The binder covers a stretch of strands and loops on the cell shape determination protein CcmA from Erysipelothrix larvae. This surface offers exposed backbone for strand pairing, along with a mix of hydrophobic and polar side chains. All structures and binding outcomes here are computed predictions, and none has been measured experimentally.

Target sequence: MENNKGFNLDENYSVISSGVTIRGNIESKDSLSIAGIVEGDVYCEKEIELAQNCTIHGDIKSASIAINGAEIRGNVSVEDRFVLDKDSIIVGSLSANSARINGRIDGPVKVSGEVSIASTAVVIGDLMSSSLVVENGAQLKGSYTVYVEEVHEEADAYMQSNVDEIVIEHYYQAHDFTMPEETQPVEAVSEASVNQESYAQEDQNTNNEQFEG

Starting binder, a 71-residue minibinder and the first lead: MKVKEIKVEPLRIKNDDGRVVTIENAFIKLEDGKPPIFELDATFHPDDDEPFRINEEQLLEVAEEEFGKLQ

Modelled complex:
């Protein structure tokens, strides 16, 4: 147990030192700092910091995470803020409400709010967010589109069960699967939002590829 | 349901402040009822060194503009 600096205060704070290797899952109700090796999943109700040389093979879920020199192979799902420094890499998916990416991600990124991609960052995969902030030199190799909320049939059945959604089976309990980005699915989904994206303005049927050819 | 596609080289996205970010190339795919998809293999170059914000509105505007040029 170690009270180190960088977390934003907390009287209780669990530390896994760099000499530790865990084969198994970690669950913590308090913030967690990991510098060792984890082969398994990490679930934390608060903040996770991954320190230099940390390696995680498994999935991570927490409220927020800061990754400072670590390598992750697996899926990262945070409820709020995600920060990846330039020396870190994720091979797997990311889900968050906001993200600041200075390092490398190979895999899909789905952020309900803003993604910031710094000069040093490379994202390879499909990226979805409501807002994208880029610095000079940021690289994206894959696709970008605006974030589309997943509407669970249970959560939105109130309006009219905009039924084109698939039920995401992992989470029935928190039906507001994305509290931050979607605090009012009901109104947004009512008749306007579902159809708004679908009534993309007219179109012009043209299939010529302009141009560079 | 038809999918429309256009290659744009370069793609330039303008924000409300008149700043522009340039992307060497992009392939914009548009399907009825869905937001545009921007397929990229490129680096972003804002016209100055400040971070550049791209929101849904600007993406919709640039997609409409590029597809409108084909009219």
């Amino acid at each position: 147990m170690e009270n180190n600096k960088g977390f934003n205060l907390d009287e209780n704070y669990s530390v896994i030192s760099s000499g530790v290797t865990i084969r198994g899952n970690i669950e913590s109700k308090d913030s967690l700092s990991i510098a060792g090796i984890v082969e398994g999943d990490v679930y934390c109700e608060k903040e996770i910091e991954l320190a230099q040389n940390c390696t995680i093979h498994g999935d991570i879920k927490s409220a927020s995470i800061a990754i400072n020199g670590a390598e992750i192979r697996g899926n990262v799902s945070v409820e709020d803020r995600f920060v990846l420094d330039k020396d870190s890499i994720i091979v797997g998916s990311l889900s968050a409400n906001s993200a600041r990416i200075n390092g490398r991600i190979d895999g899909p990124v789905k952020v309900s709010g803003e993604v910031s991609i710094a000069s040093t960052a490379v994202v390879i995969g499909d990226l979805m967010s409501s807002s994208l902030v880029v610095e000079n030199g940021a690289q994206l190799k894959g696709s970008y589109t605006v974030y589309v909320e997943e509407v669970h049939e249970e959560a939105d059945a109130y309006m009219q069960s905009n039924v084109d959604e698939i039920v995401i089976e992992h989470y029935y309990q928190a039906h507001d699967f994305t509290m931050p980005e979607e605090t009012q699915p009901v109104e947004a989904v009512s008749e306007a939002s579902v159809n708004q994206e679908s009534y993309a303005q007219e179109d012009q049927n043209t299939n010529n590829e302009q141009f560079e050819g | 349901m038809k999918v429309k596609e256009i290659k744009v080289e370069p793609l330039r996205i303008k924000n409300d402040d008149g700043r522009v970010v340039t992307i060497e190339n992009a392939f914009i795919k548009l399907e009825d009822g869905k937001p545009p998809i921007f397929e990229l293999d490129a680096t972003f170059h804002p016209d100055d060194d400040e971070p550049f914000r791209i929101n849904e509105e600007q993406l919709l505007e640039v997609a409409e503009e590029e597809f409108g040029k084909l009219q």

Binder strand 5, including F38, L40, A42 and F44, pairs with the target backbone between G137 and Y144. Strand 6, through F52 and I54, pairs with target V134 and L132. All mutations are in the binder, and each design is built on the current lead.

## Design 1

Introduced into the binder, K4R+P35E+E56R improves predicted affinity. The pose shifts, yet loop residue 35 still rests against target V148, and residue 56 in the helix against target V146. Position 4 in strand 1 stays off the interface. With the partners unchanged, the contacts do not explain the gain. This becomes the current lead, and all three mutations carry forward.

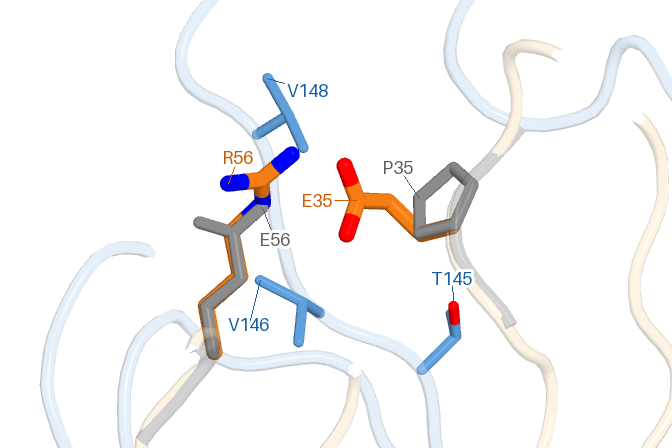
P35E and E56R beside target T145, V146 and V148, with old side chains gray, new ones orange and target residues blue. Only one of the repeated predictions is pictured each time, with dashes for its possible hydrogen bonds; a bond that most other predictions lack is treated as absent in the text.

## Design 2

Relative to the current lead, V3Q+E5K+K34M is predicted to bind about the same. Positions 3 and 5 in strand 1 have no lasting target contact before or after. In a loop, M34 reaches target A155, which lysine did not, but this hydrophobic contact brings no evident net benefit. The lead stays.

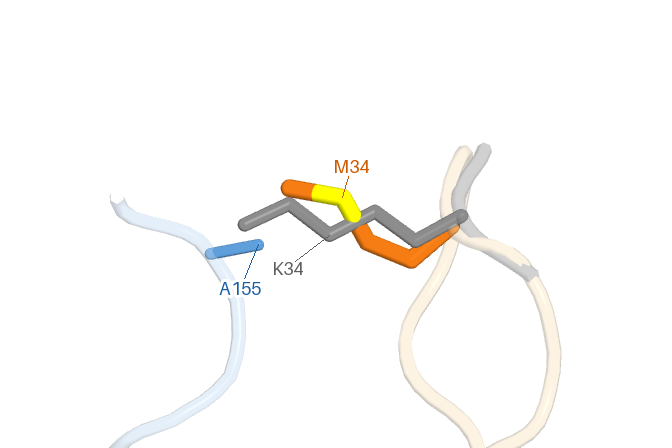
K34M beside target A155.

## Design 3

The short version for K34M+L40I+N55A: far worse predicted binding. The model cannot place this variant reliably. In the lead, L40 lies against target L140 and pairs with the G142 backbone, while loop residue N55 hydrogen-bonds to target S131. Isoleucine branches closer to the backbone, and alanine cannot make that side-chain bond. Either could matter, whereas K34M was tolerated in design 2.

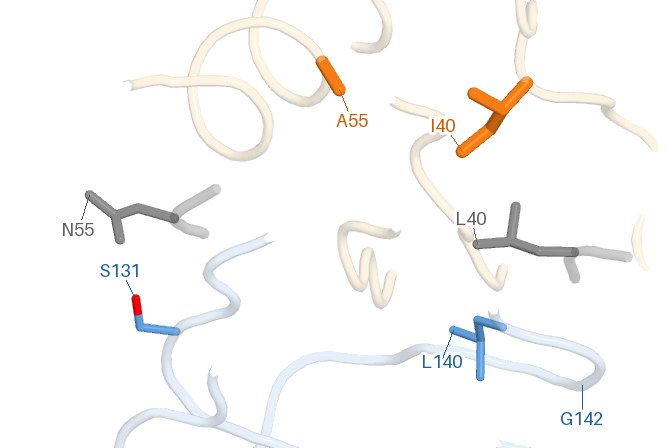
L40I and N55A laid onto the lead's pose, with target S131, L140 and G142.

## Design 4

E5D+E35Y+F38W: a far worse binder, by prediction. W38 keeps phenylalanine's backbone pairing with target Y144 and adds side-chain contact there. However, Y35 loses target V148, the pose moves, and binder N55 lets go of target S131. Position 5 remains uninvolved. The larger rings may disturb the fit, though neither is tested alone.

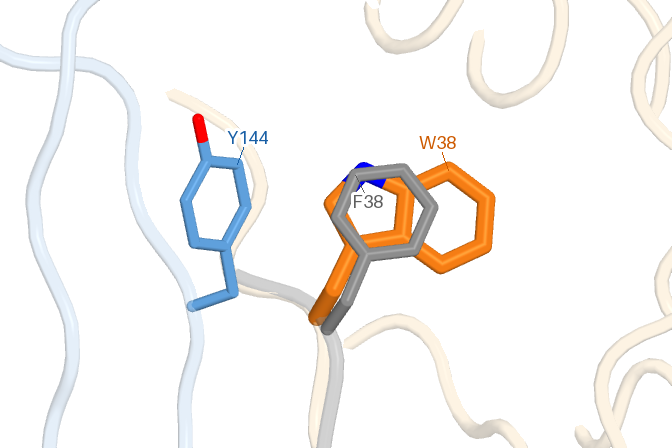
F38W beside target Y144.

## Design 5

With E5D+D41F+L59V, predicted affinity is severely compromised. No dependable pose emerges. D41 in strand 5 had rested against target K141, and phenylalanine removes a charge suited to that lysine. L59 in the helix had met target Y144; valine is shorter and less favorable in helices. Both are plausible causes, and the non-contacting E5D cannot be excluded.

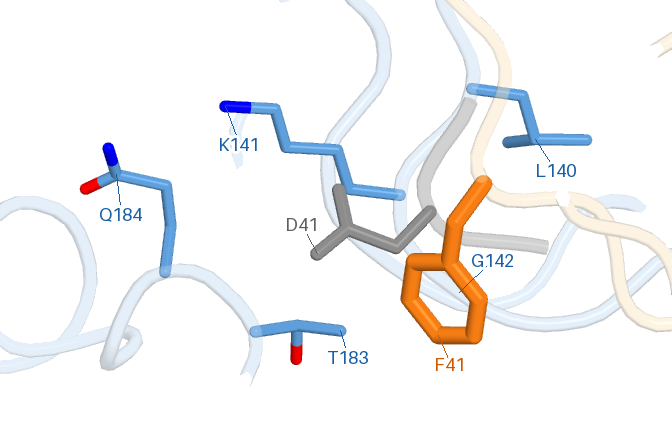
D41F laid onto the lead's pose, with target L140, K141, G142, T183 and Q184.

## Design 6

Relative to the current lead, I6V+E9R+L59I is expected to bind much worse. Positions 6 and 9 stay clear of the target. I59 retains leucine's contact with target Y144 and adds V146, but the pose shifts and the bond from binder N55 to target S131 disappears. Both replacements tried at 59 branch at the beta carbon, which may suit this helix poorly.

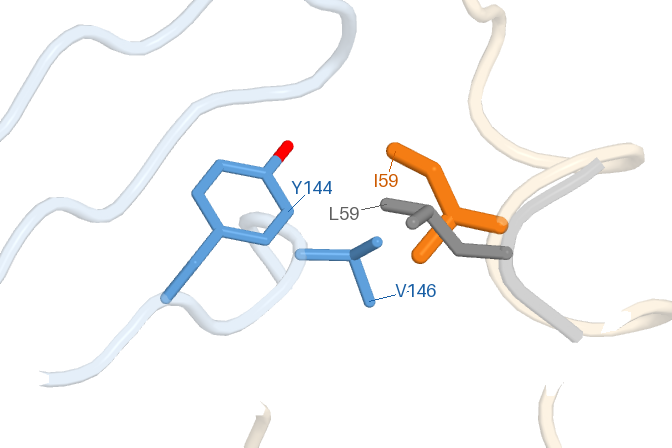
L59I beside target Y144 and V146.

## Design 7

The short version for E31Q+K34N+F44L: a large loss of computed binding. The variant has no trustworthy placement. E31 and K34 had no stable target contacts, whereas F44 sat against target V134, A138 and L140 and paired with the G137 and A138 backbone. Leucine may be too small to replace the ring in this hydrophobic patch.

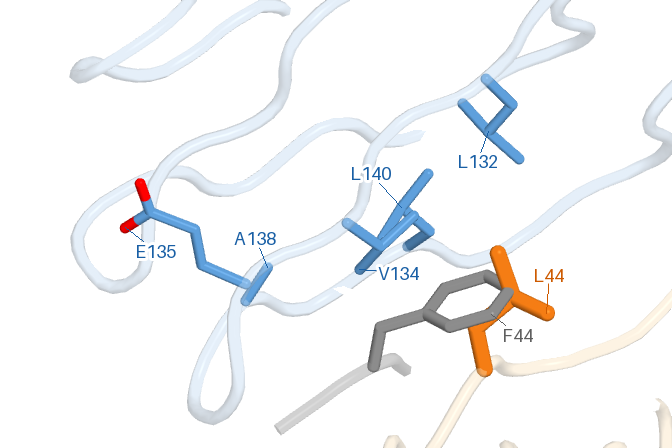
F44L with target L132, V134, E135, A138 and L140.

## Design 8

E9K+E39I+P46H: a worse binder in the model. At the end of strand 5, H46 keeps proline's contacts with target E135 and N136 and adds hydrogen bonding to N136. Earlier in that strand, E39 had touched target Y171, while I39 only grazes G142 and S143. Position 9 remains uninvolved. Losing the Y171 contact or proline's rigidity may outweigh the new bonding.

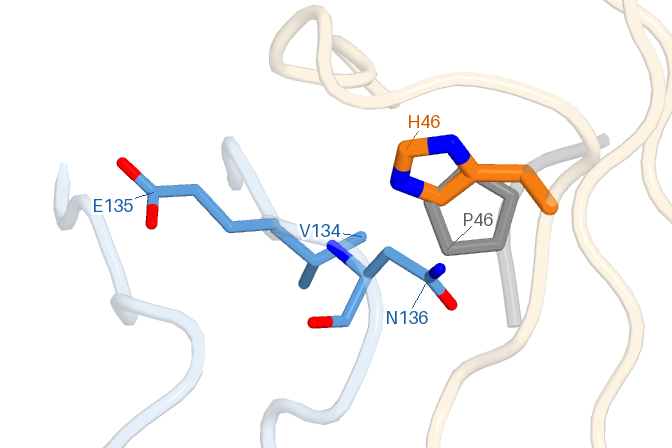
P46H beside target V134, E135 and N136.

## Design 9

Introduced into the binder, F44K+P51K+R53M sharply lowers predicted affinity. The model finds no convincing arrangement. K44 puts a charge where the ring met hydrophobic target residues, and K51 replaces a rigid loop residue that lay against target E135. R53 had touched target V133 and formed a salt bridge with E114, which methionine cannot do. Any of these could contribute.

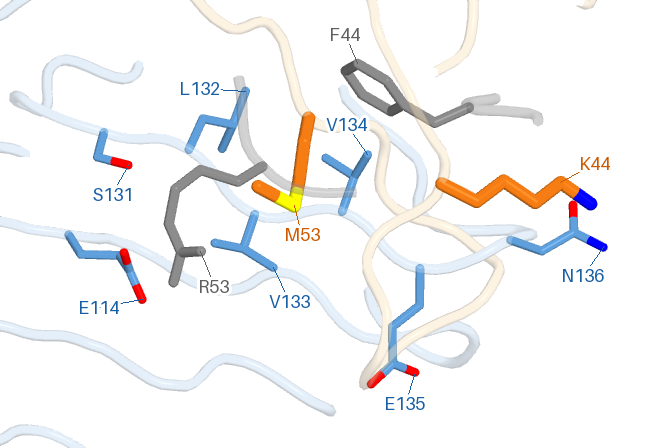
F44K and R53M laid onto the lead's pose, with target E114 and S131 through N136.

## Design 10

Relative to the current lead, K7L+E50R+L70A is predicted to bind better. Position 7 in strand 1 and position 70 in the helix hold no persistent target contact, and the previously uninvolved loop position 50 now only brushes target V134. Direct contacts explain little. Arginine might suit the acidic neighborhood of target E135, but that is conjecture. This becomes the current lead, keeping all three mutations.

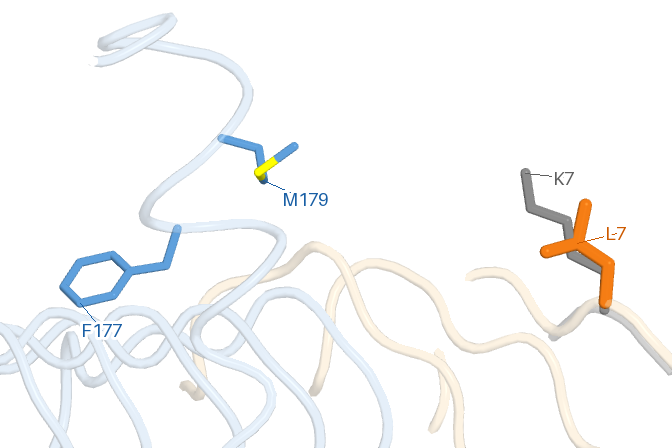
K7L with target F177 and M179.

## Design 11

The short version for R12K+I23L+A42S: about the same predicted binding. Positions 12 and 23, in strands 2 and 3, remain off the interface. S42 preserves alanine's backbone pairing with target L140, an interaction that needs no particular side chain. The lead stays.

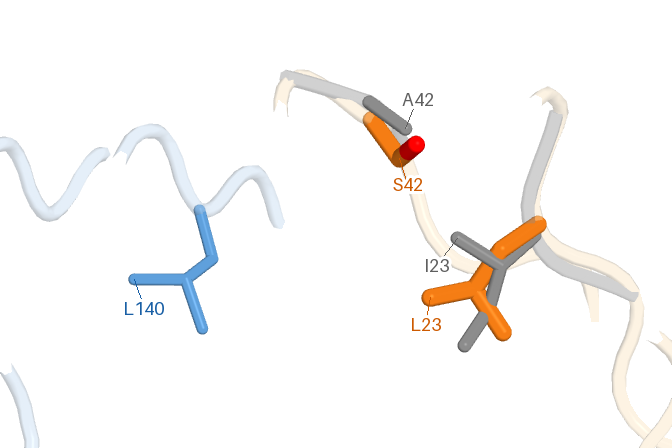
A42S and I23L, with target L140.

## Design 12

R12K+E39N+N55T: a worse predicted binder. In this lead, E39 only skims target G142 and S143, and N55 scarcely reaches target S131. N39 now meets target M179, while T55 loses the faint S131 contact. Since the non-contacting R12K was tolerated in design 11, positions 39 and 55 are the likelier causes, though their contacts say little about why.

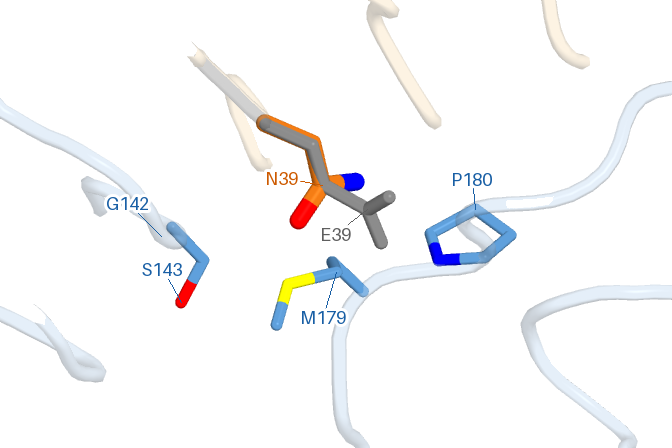
E39N with target G142, S143, M179 and P180.

## Design 13

With K34R+A42S+Q71S, predicted affinity is strongly compromised. Loop positions 34 and 71 stay away from the target, but S42 loses the backbone pairing with target L140 and hardly meets it. Binder F44 also loses its packing against target A138, while binder E39 settles against S143. Strand 5 appears to be seated differently. A42S kept its pairing in design 11, so serine alone does not explain this.

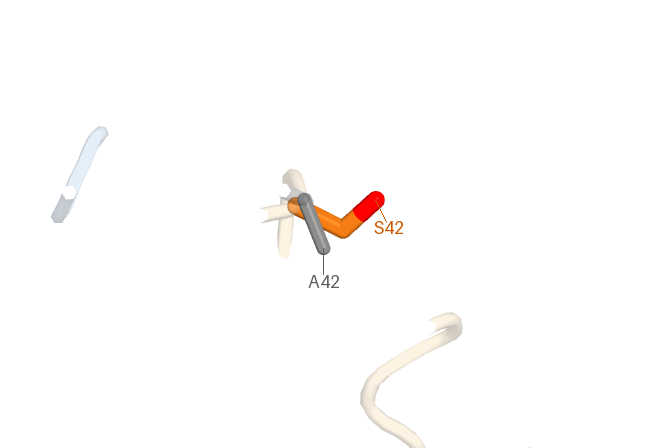
A42S, with no target residue close enough to be drawn.

## Design 14

Relative to the current lead, E35R+D41P+I54L is expected to bind far worse. Its position on the target is unresolved. E35 had touched target V148, D41 had met target K141, and I54 had both paired with and rested on target L132. Proline lacks a backbone NH and tends to distort strands, making D41P a natural suspect. The charge reversal at 35 and altered branching at 54 may also contribute.

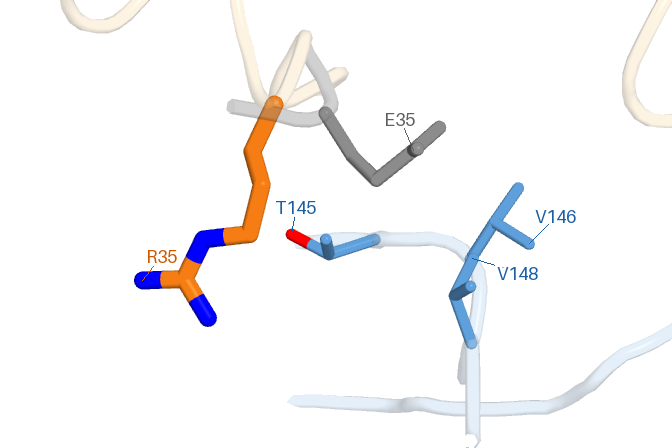
E35R laid onto the lead's pose, with target T145, V146 and V148.

## Design 15

The short version for I37V+F38Y+L40A: much weaker modelled binding. No reliable pose is found. All three sit in strand 5, where I37 grazed target S143 through T145, F38 paired with target Y144, and L40 covered target L140. Alanine removes most of that hydrophobic cover. Together with design 3, this suggests that leucine's size and shape matter, although neither design isolates it.

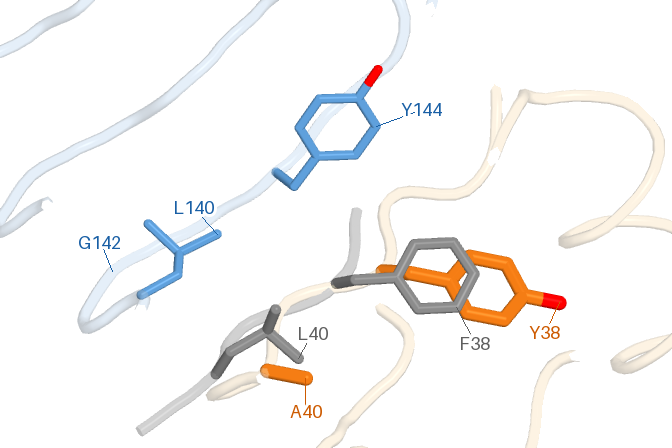
L40A and F38Y laid onto the lead's pose, with target L140, G142 and Y144.

## What the target wants

The best overall is design 10, which carries K4R+K7L+P35E+E50R+E56R+L70A. It is predicted to bind far better than the start, with a confidently modelled interface.

Final binder: MKVREILVEPLRIKNDDGRVVTIENAFIKLEDGKEPIFELDATFHPDDDRPFRINREQLLEVAEEEFGKAQ

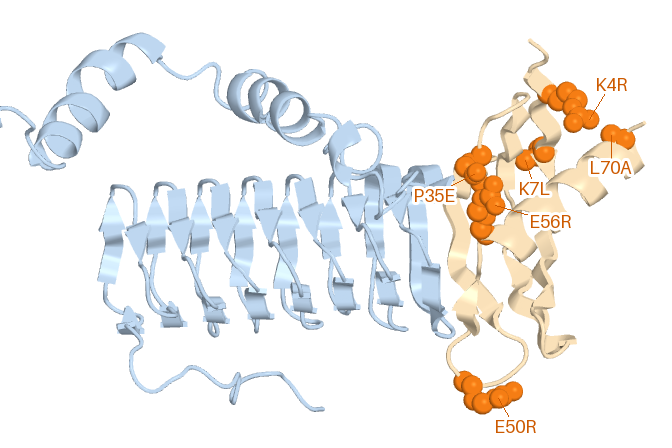
The final complex, with the target pale blue, the binder pale orange and side chains that differ from the start as orange spheres.

The predictions favor intact backbone pairing: binder F38, L40, A42 and F44 along target Y144 to G137, and binder F52 and I54 along target V134 and L132. Hydrophobic side chains complete the fit, with L40 on target L140, the F44 ring on L132, V134 and A138, I54 on L132, and L59 on Y144.

Around this core, they favor keeping acidic D41 beside target K141, basic R53 beside E114, H45 bonded to N136, and prolines 46 and 51 against E135. Binder E35 and R56 suit target V148 and V146 in the model, though both arrived in one group of mutations.

The predictions argue against shrinking or charging the hydrophobic anchors, putting proline in the middle of strand 5, or using beta-branched residues at 40 and 59. These are inferences from combined mutations. An extra contact is also a poor guide on its own, since several designs gain one while their predicted binding stays level or falls.